Q: The target is a DUF6957 domain-containing protein from Pseudomonas: MSEDVERSMFDWLEGPSLVAEGLDATLQDALRLVEECFPERSFCIVREWCWIEFSASPLIKQRMAAQGELPALLFASEIVYDSRDRFRPGRGVRTSFLAARHEGPFFVTKNTVYVLLGFGRRKRAKFDPLSLLF

The starting binder is a nanobody: EVQLVESGGGLVQPGGSLTLSCAASGFIRILEITAWYRQAPGKKRELVAGITDDGDTRYMDSVKGRFTISRDNAKNSVYLQMNSLRAEDTAVYYCAAIKDFLQSNGGELDYWGQGTLVTVSS

Predicted starting complex, target first:
């Protein structure tokens, strides 16, 4: 399982990235913030995150937009808290595609709001659907 | 609903060649990703190769240059040509597919075949 995550992330995590600041807060403050900003939403608080913006063909972007999705994914190596009790300490996550852009330290998918705790990375990559398998 | 059926497995000598076929019961062009996986005894299932509906391909490193994945929409099939076979290629080979990769979380495959055994032995 961990080797599968490592291989599936290999091509997209290589190359240049920029350090980015997420939320500088305690876990308790992060919990309060997400509940205020996204009441009744499922959420997950993560550390050691990497926000990947994809360049993709116009056709792929059009298909994503038709499903309410944007060409970005988040990887995080540490789940700190999961409101759905799927929490696995020390486990990483690869999210679904971004569904909406919001102000603040949030990566918002259709089903889950990810709160980005501490410093992370932002980068660009070319979208390759087959990398979803590796 | 789509069903996948593998064929072409068998016993082959090291250095030999074998072609696996994956026939789909529905139109294979509706499957955006089709892939071959393999599982050797006592090992985890591993991805071998994948192909998109528009023909892009990708391979695991240990099979690059030896294996070729292809698709034939007229025959509604995906193939895995395996050349220069080695003992470590012995495994049950599975065909698997995703209909819409934008709706697939984490690369979960929607459809799986039953597998075909490939044995590389002298």
């Amino acid at each position: 399982m961990s080797e599968d995550v490592e291989r599936s992330m290999f091509d997209w995590l290589e190359g240049p990235s920029l350090v980015a600041e997420g939320l500088d807060a305690t876990l308790q403050d992060a919990l309060r913030l997400v509940e205020e900003c996204f009441p009744e939403r499922s959420f997950c608080i993560v550390r050691e995150w990497c926000w990947i913006e994809f360049s993709a063909s116009p056709l792929i972007k059009q298909r994503m937009a038709a499903q309410g999705e944007l060409p970005a994914l988040l990887f995080a190596s540490e789940i700190v808290y999961d409101s759905r009790d799927r929490f696995r300490p020390g486990r990483g996550v690869r999210t679904s595609f971004l569904a909406a852009r919001h102000e603040g330290p949030f990566f918002v998918t259709k089903n889950t709001v990810y709160v980005l705790l501490g410093f992370g990375r932002r980068k660009r990559a070319k979208f390759d659907p087959l990398s979803l398998l590796f | 609903e789509v069903q996948l059926v593998e064929s072409g497995g068998g016993l082959v000598q090291p250095g030999g060649s074998l072609t696996l076929s994956c026939a789909a019961s529905g139109f294979i062009r509706i499957l955006e990703i089709t892939a071959w996986y393999r599982q050797a005894p006592g090992k985890k299932r591993e991805l071998v190769a994948g192909i998109t509906d528009d023909g892009d391909t990708r391979y695991m490193d240990s099979v690059k240059g030896r294996f070729t994945i292809s698709r034939d929409n007229a025959k509604n099939s995906v193939y895995l040509q395996m050349n220069s076979l080695r003992a470590e290629d012995t495994a049950v080979y599975y065909c698997a597919a995703i209909k819409d990769f934008l709706q697939s979380n984490g690369g979960e495959l929607d459809y799986w075949g039953q597998g075909t055994l490939v044995t590389v032995s002298s």

How does it sit on the target?

A: All structures and outcomes here are computed, so better and worse reflect predictions, not measured affinities. Numbering is sequential along each chain, with no antibody scheme.

The binder's I33, L47, T52, F101 and L109 cover the target's hydrophobic tail, between F127 and F134. Binder E32 and D100 form salt bridges with target R63, and binder R58 with target D11 and D128. In CDR3, L102 rests against target R63, M64 and F97, while N105 and the G106 backbone hydrogen-bond to target S96 and R94, respectively.

Q: What does L to D at position 102 do?

A: It ranks worse, so the starting design remains the running best. Leucine fits against target R63, M64 and F97, whereas aspartate yields no reliable pose. Despite the nearby arginine, a charge probably suits this largely greasy spot poorly.

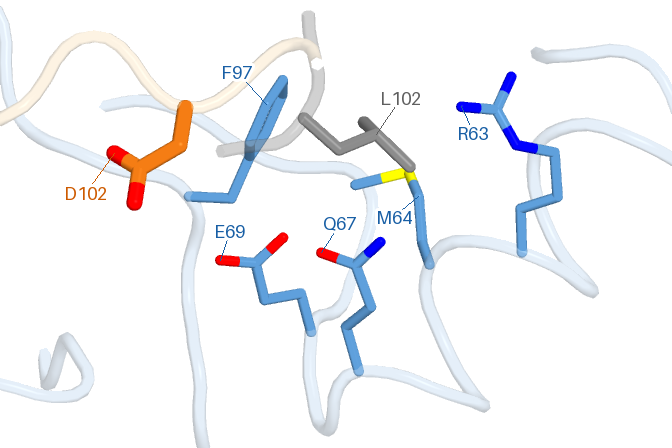
L to D at position 102, overlaid on the earlier pose, with the old side chain gray, the new one orange, and target residues including R63, M64 and F97 blue. In every panel, a dashed line is a polar contact in that particular model; only those that persist from model to model count as bonds in the text.

Q: And N to P at position 105?

A: Predicted affinity rises sharply, making this the running best. The CDR3 residue trades its hydrogen bond to target S96 for packing against S96 and F97. In the binder's framework, Y37 and K44 also gain contact with target V5, and K44 with target D4. Proline plausibly offers a compact nonpolar surface while stiffening the loop.

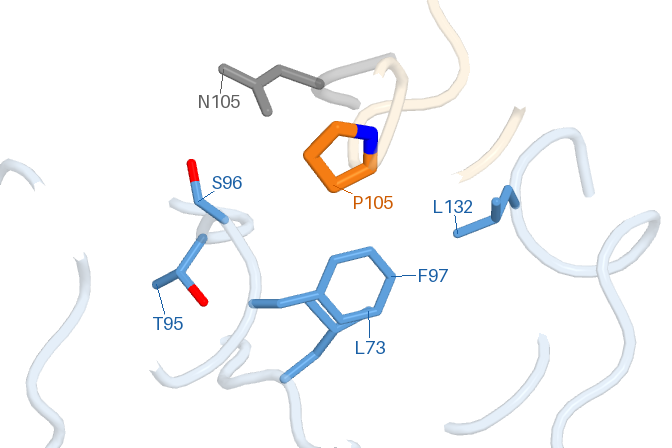
N to P at position 105 near target S96 and F97, with the old binder overlaid on the new pose.

Q: What about I to F at position 98?

A: The design ranks far worse and is dropped. This CDR3 isoleucine only grazes target L133, yet with phenylalanine the binder cannot be placed confidently. The ring may crowd the base of the loop.

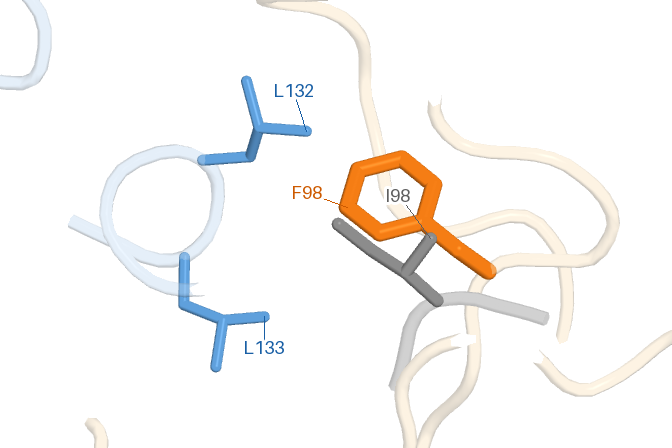
I to F at position 98, beside target L132 and L133.

Q: How does L to S at position 109 fare?

A: It ranks about level with the running best, so leucine stays. Serine gives up CDR3's contact here with target L133. Elsewhere, binder K44 leaves target V5, and the binder's P105 backbone gains a hydrogen bond to target R94. The leucine contact seems dispensable, or its loss is offset.

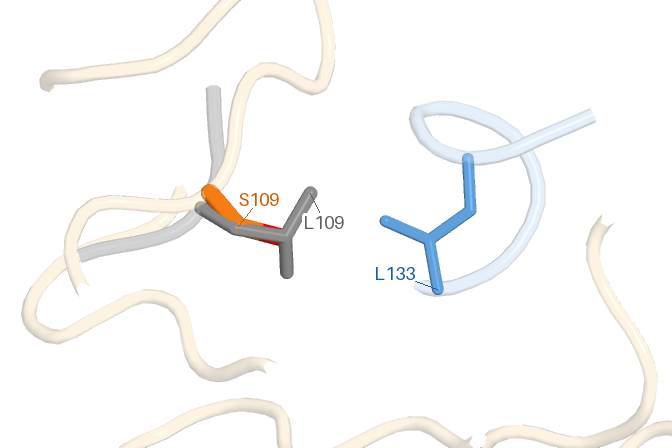
L to S at position 109, beside target L133.

Q: What happens with R to K at position 58 and G to H at position 106?

A: The pair is predicted to strengthen binding, and both carry forward. In CDR2, lysine keeps the salt bridge to target D11 and the packing against L130 and F134, loses the hydrogen bond to S131, and regains the starting design's bridge to D128. In CDR3, glycine offers just a backbone hydrogen bond to target R94; histidine bonds to that residue's backbone, lies along target R94, T95 and S96, and reaches target R7 through its own backbone. Either mutation could be responsible.

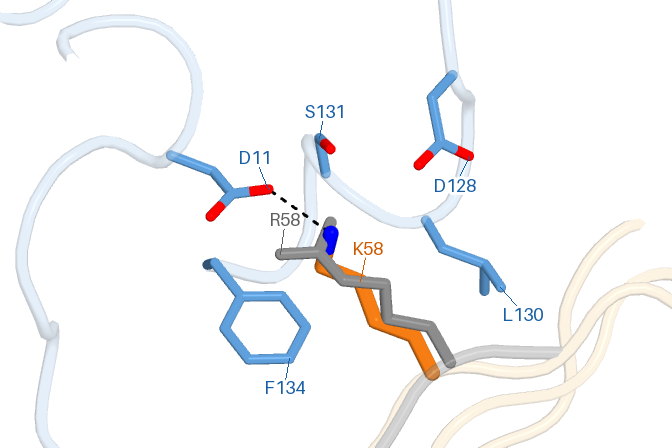
R to K at position 58, among target D11, D128, L130, S131 and F134.

Q: And L to W at position 102?

A: This scores far below the running best. Leucine nestles among target R63, M64, F97 and F127, but tryptophan gives no dependable pose. It is probably too bulky for that space.

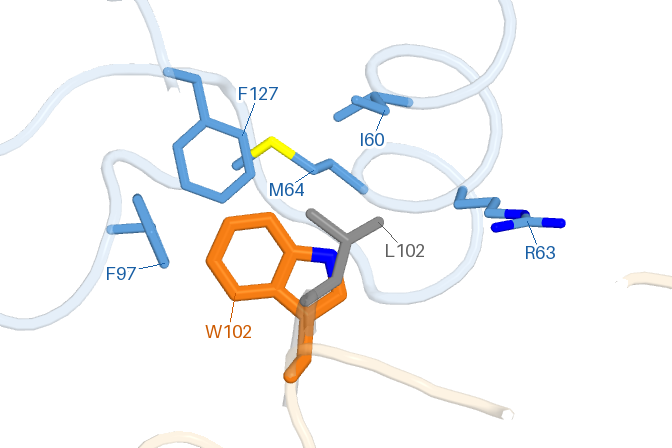
L to W at position 102, near target R63, M64, F97 and F127.

Q: What comes of D to L at position 100?

A: Predicted affinity falls steeply. Leucine cannot replace this CDR3 aspartate's salt bridge to target R63, and the binder's placement becomes uncertain. The charge pair appears to be an anchor.

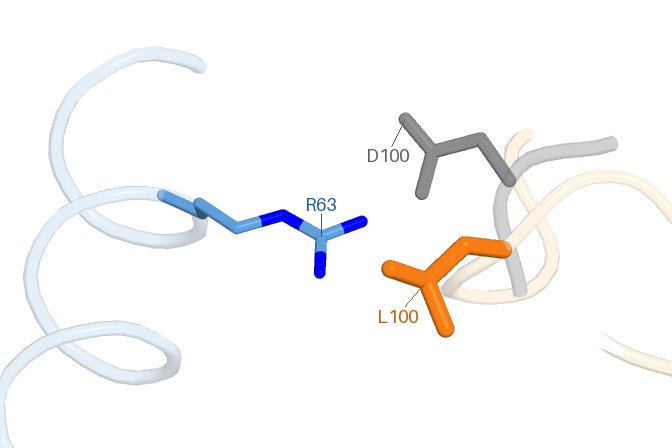
D to L at position 100, overlaid on the earlier pose beside target R63.

Q: How about I to F at position 33 with H to W at position 106?

A: That design ranks far worse, and neither mutation is kept. CDR1's I33 touches target P129 and L130, and binder H106 lies along target R94 to S96. With both enlarged, no convincing pose emerges, perhaps from crowding at either site.

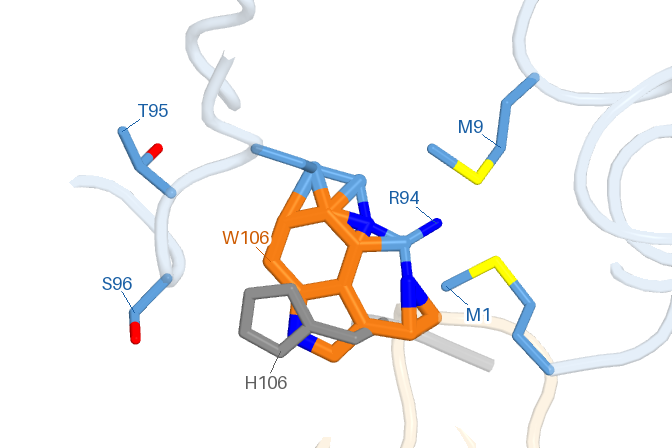
H to W at position 106, near target R94, T95 and S96.

Q: And L to V at position 102 with P to F at position 105?

A: It is predicted to bind far worse. The leucine and proline both touch target F97, and replacing them leaves the pose unresolved. Valine may fall short, or phenylalanine may disturb the loop, but the effects cannot be separated.

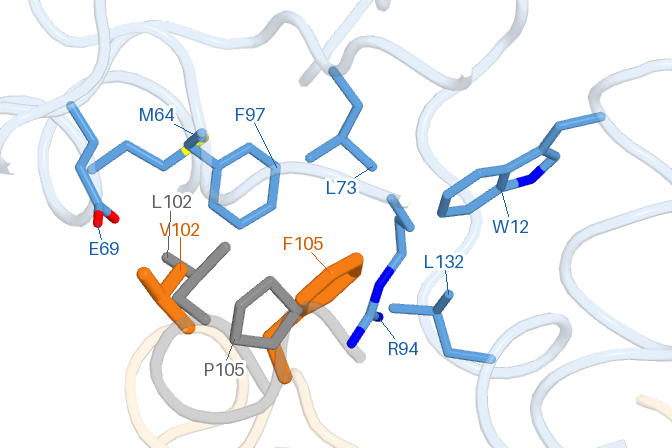
P to F at position 105 and L to V at position 102, near target M64, R94 and F97.

Q: What does F to Y at position 101 do?

A: It scores above the running best and takes its place. Both rings pack from CDR3 against target F127, P129 and L132, while binder H106 loses its contact with target S96. Tyrosine preserves the aromatic fit, but the contacts do not explain the gain.

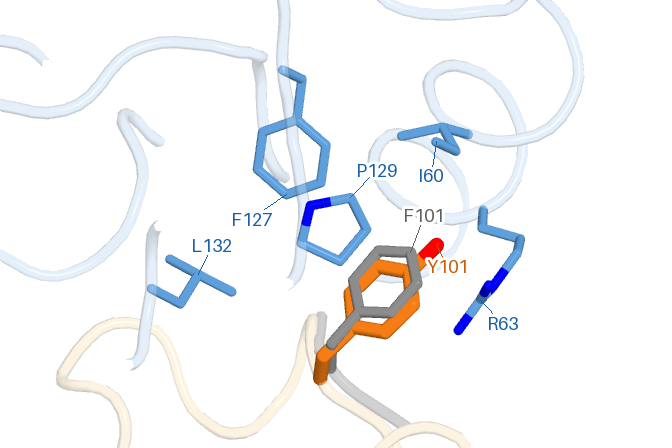
F to Y at position 101, beside target F127, P129 and L132.

Q: What about P to Q at position 105?

A: The mutation is predicted to weaken binding greatly. Proline packs against target S96 and F97, with a backbone hydrogen bond to R94, whereas glutamine merely brushes S96. A flexible polar chain apparently cannot reproduce proline's fit.

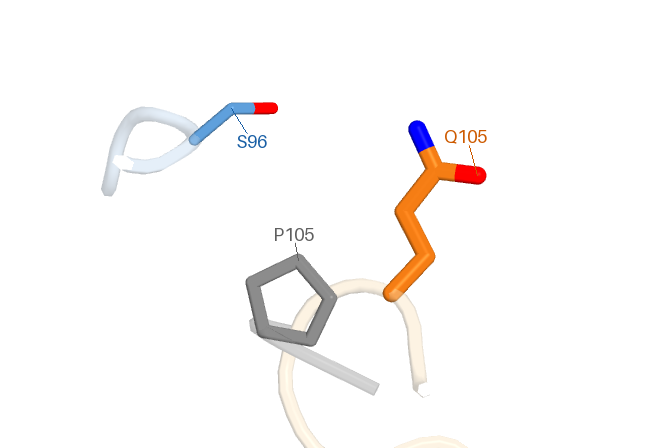
P to Q at position 105 near target S96, with the old binder overlaid on the new pose.

Q: And P to W at position 105?

A: It also ranks far worse. Tryptophan lies against target T95 and S96 but loses F97 and the bond to R94. New contacts from binder I33, A35 and Y37 to target L133 do not compensate. Proline's shape seems to matter more than added surface.

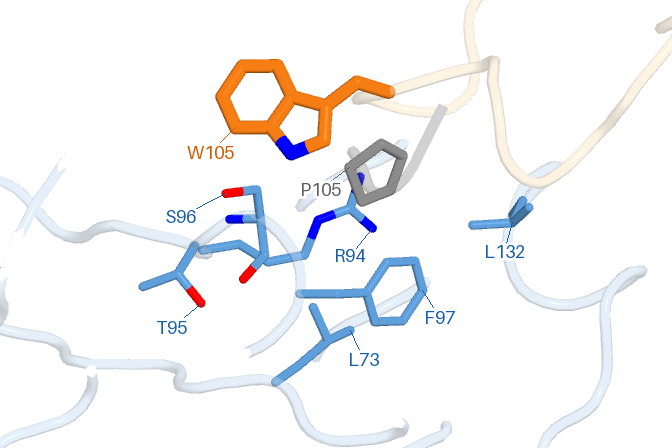
P to W at position 105, near target R94, T95, S96 and F97.

Q: How does S to Y at position 104 fare?

A: The design scores far below the running best. This CDR3 serine hardly touches target L132, and tyrosine finds no lasting contact. Binder H106 also loses its hydrogen bond to the target's R94 backbone, suggesting that the large ring disturbs the loop.

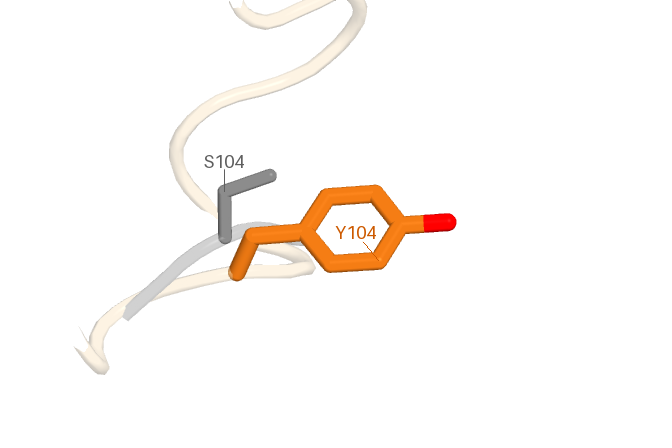
S to Y at position 104, with no target residue close enough to be drawn.

Q: What happens with Y to M at position 101?

A: Predicted affinity drops sharply, so tyrosine stays. Methionine still meets target F127 and P129 but misses L132. A flat six-membered ring probably spans this patch better than a flexible chain.

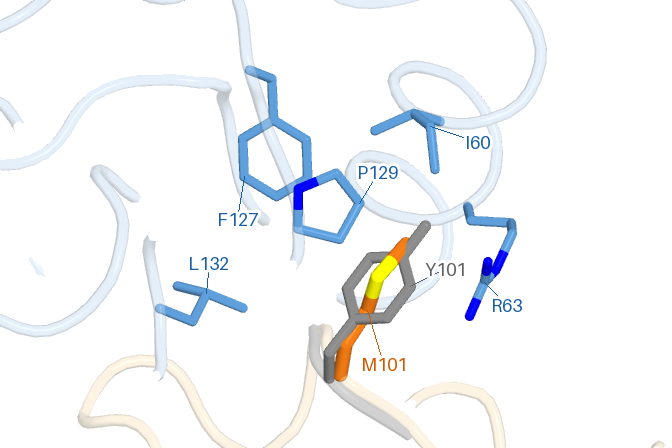
Y to M at position 101, beside target F127, P129 and L132.

Q: What about K to S at position 58, L to W at position 102 and L to F at position 109?

A: Together they rank far worse, and the pose shifts. Serine loses the salt bridges to target D11 and D128. Tryptophan leaves target R63 and M64 for M1, V5 and M9, while phenylalanine still touches target L133. Binder D100 also loses its bridge to target R63. The missing charge pairs and the bulk at position 102 may both contribute.

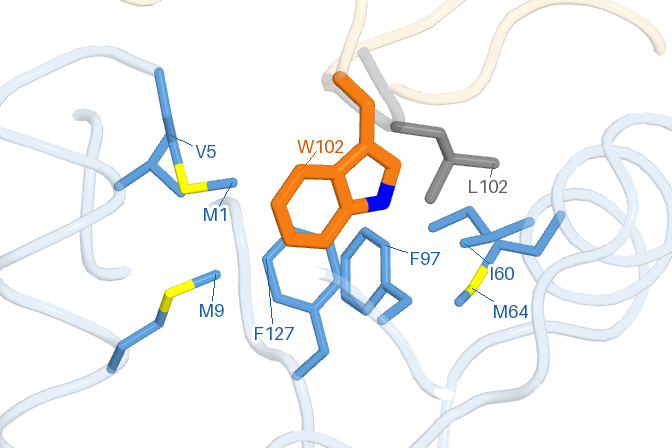
L to W at position 102, near target M1, V5, M9, F97 and F127.

Q: And I to V at position 98, Q to K at position 103 and H to Y at position 106?

A: This CDR3 combination is predicted to bind worse and is set aside. Valine loses a faint touch on target L133, and lysine rests against target Q67 without glutamine's hydrogen bond. Tyrosine contacts target T95 and S96, bonding to the S96 backbone, but gives up histidine's links to target R7 and R94. Those lost bonds may matter, though no mutation is isolated.

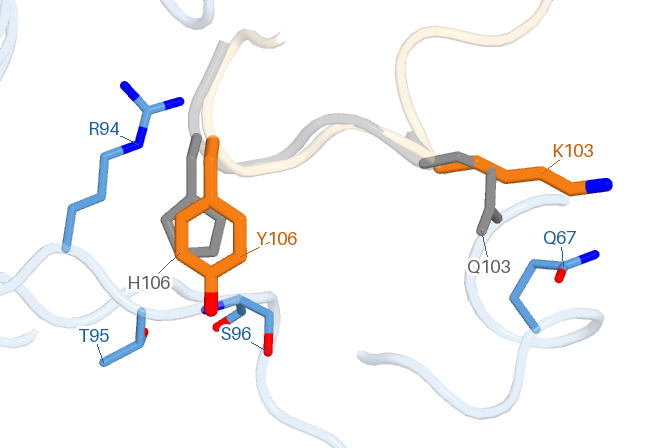
H to Y at position 106 and Q to K at position 103, near target Q67, R94, T95 and S96.

Q: What comes of D to S at position 53, Q to K at position 103 and S to N at position 104?

A: The design ranks better and becomes the running best. Position 53, in CDR2, has no stable target contact before or after. Lysine only skims target Q67, losing the hydrogen bond, and asparagine grazes target L132 as serine does. The binder becomes more positive, but the contacts do not account for the improvement.

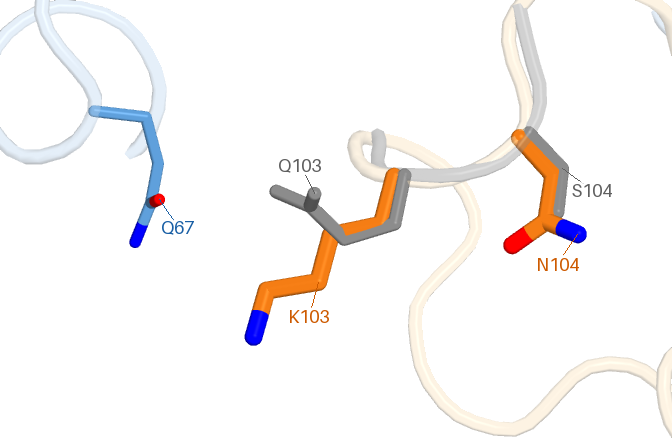
Q to K at position 103 and S to N at position 104, with target Q67.

Q: How about T to Y at position 52 with Y to W at position 101?

A: The pair is predicted to bind far worse, so the running best is unchanged. CDR2's threonine rests on target L130, and the tyrosine at 101 covers target F127, P129 and L132. With larger side chains at both sites, the binder has no trustworthy pose. Either could be too big for its spot, and this design cannot tell which.

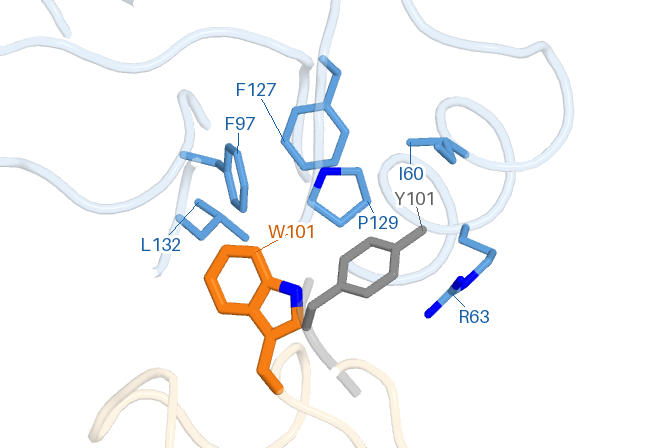
Y to W at position 101, overlaid on the earlier pose beside target F127, P129 and L132.

Q: Which design is best overall?

A: The running best, which ranks far better than the start. It carries D to S at position 53, R to K at 58, F to Y at 101, Q to K at 103, S to N at 104, N to P at 105 and G to H at 106, and its interface is confidently predicted.

Its sequence is: EVQLVESGGGLVQPGGSLTLSCAASGFIRILEITAWYRQAPGKKRELVAGITSDGDTKYMDSVKGRFTISRDNAKNSVYLQMNSLRAEDTAVYYCAAIKDYLKNPHGELDYWGQGTLVTVSS

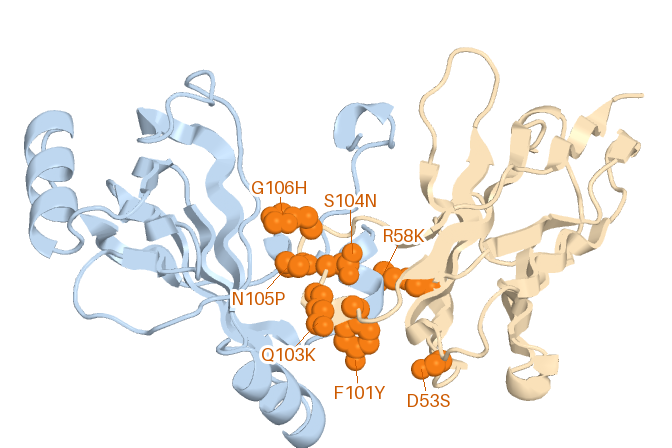
The whole final complex, with the target pale blue, the binder pale orange, and side chains that differ from the start as orange spheres.

Q: What does this target want from a binder?

A: The predictions favor a closely fitted CDR3. That means aspartate at 100 for target R63, tyrosine at 101 for target F127, P129 and L132, leucine at 102 for the hollow around target M64 and F97, and proline at 105 against target S96 and F97. Lysine at 58, facing target D11 and D128, and histidine at 106, along target R94 and T95, are favored as a pair. Around these, binder I33, L47 and T52 cover the target's hydrophobic tail, binder E32 pairs with target R63, and the framework meets target D4 and V5.

The predictions disfavor removing the charge at 100, adding charge or bulk at 102, losing the ring at 101, or replacing the proline. Large aromatics also fare badly at 98 and 104, even though the residues they replace scarcely touch the target.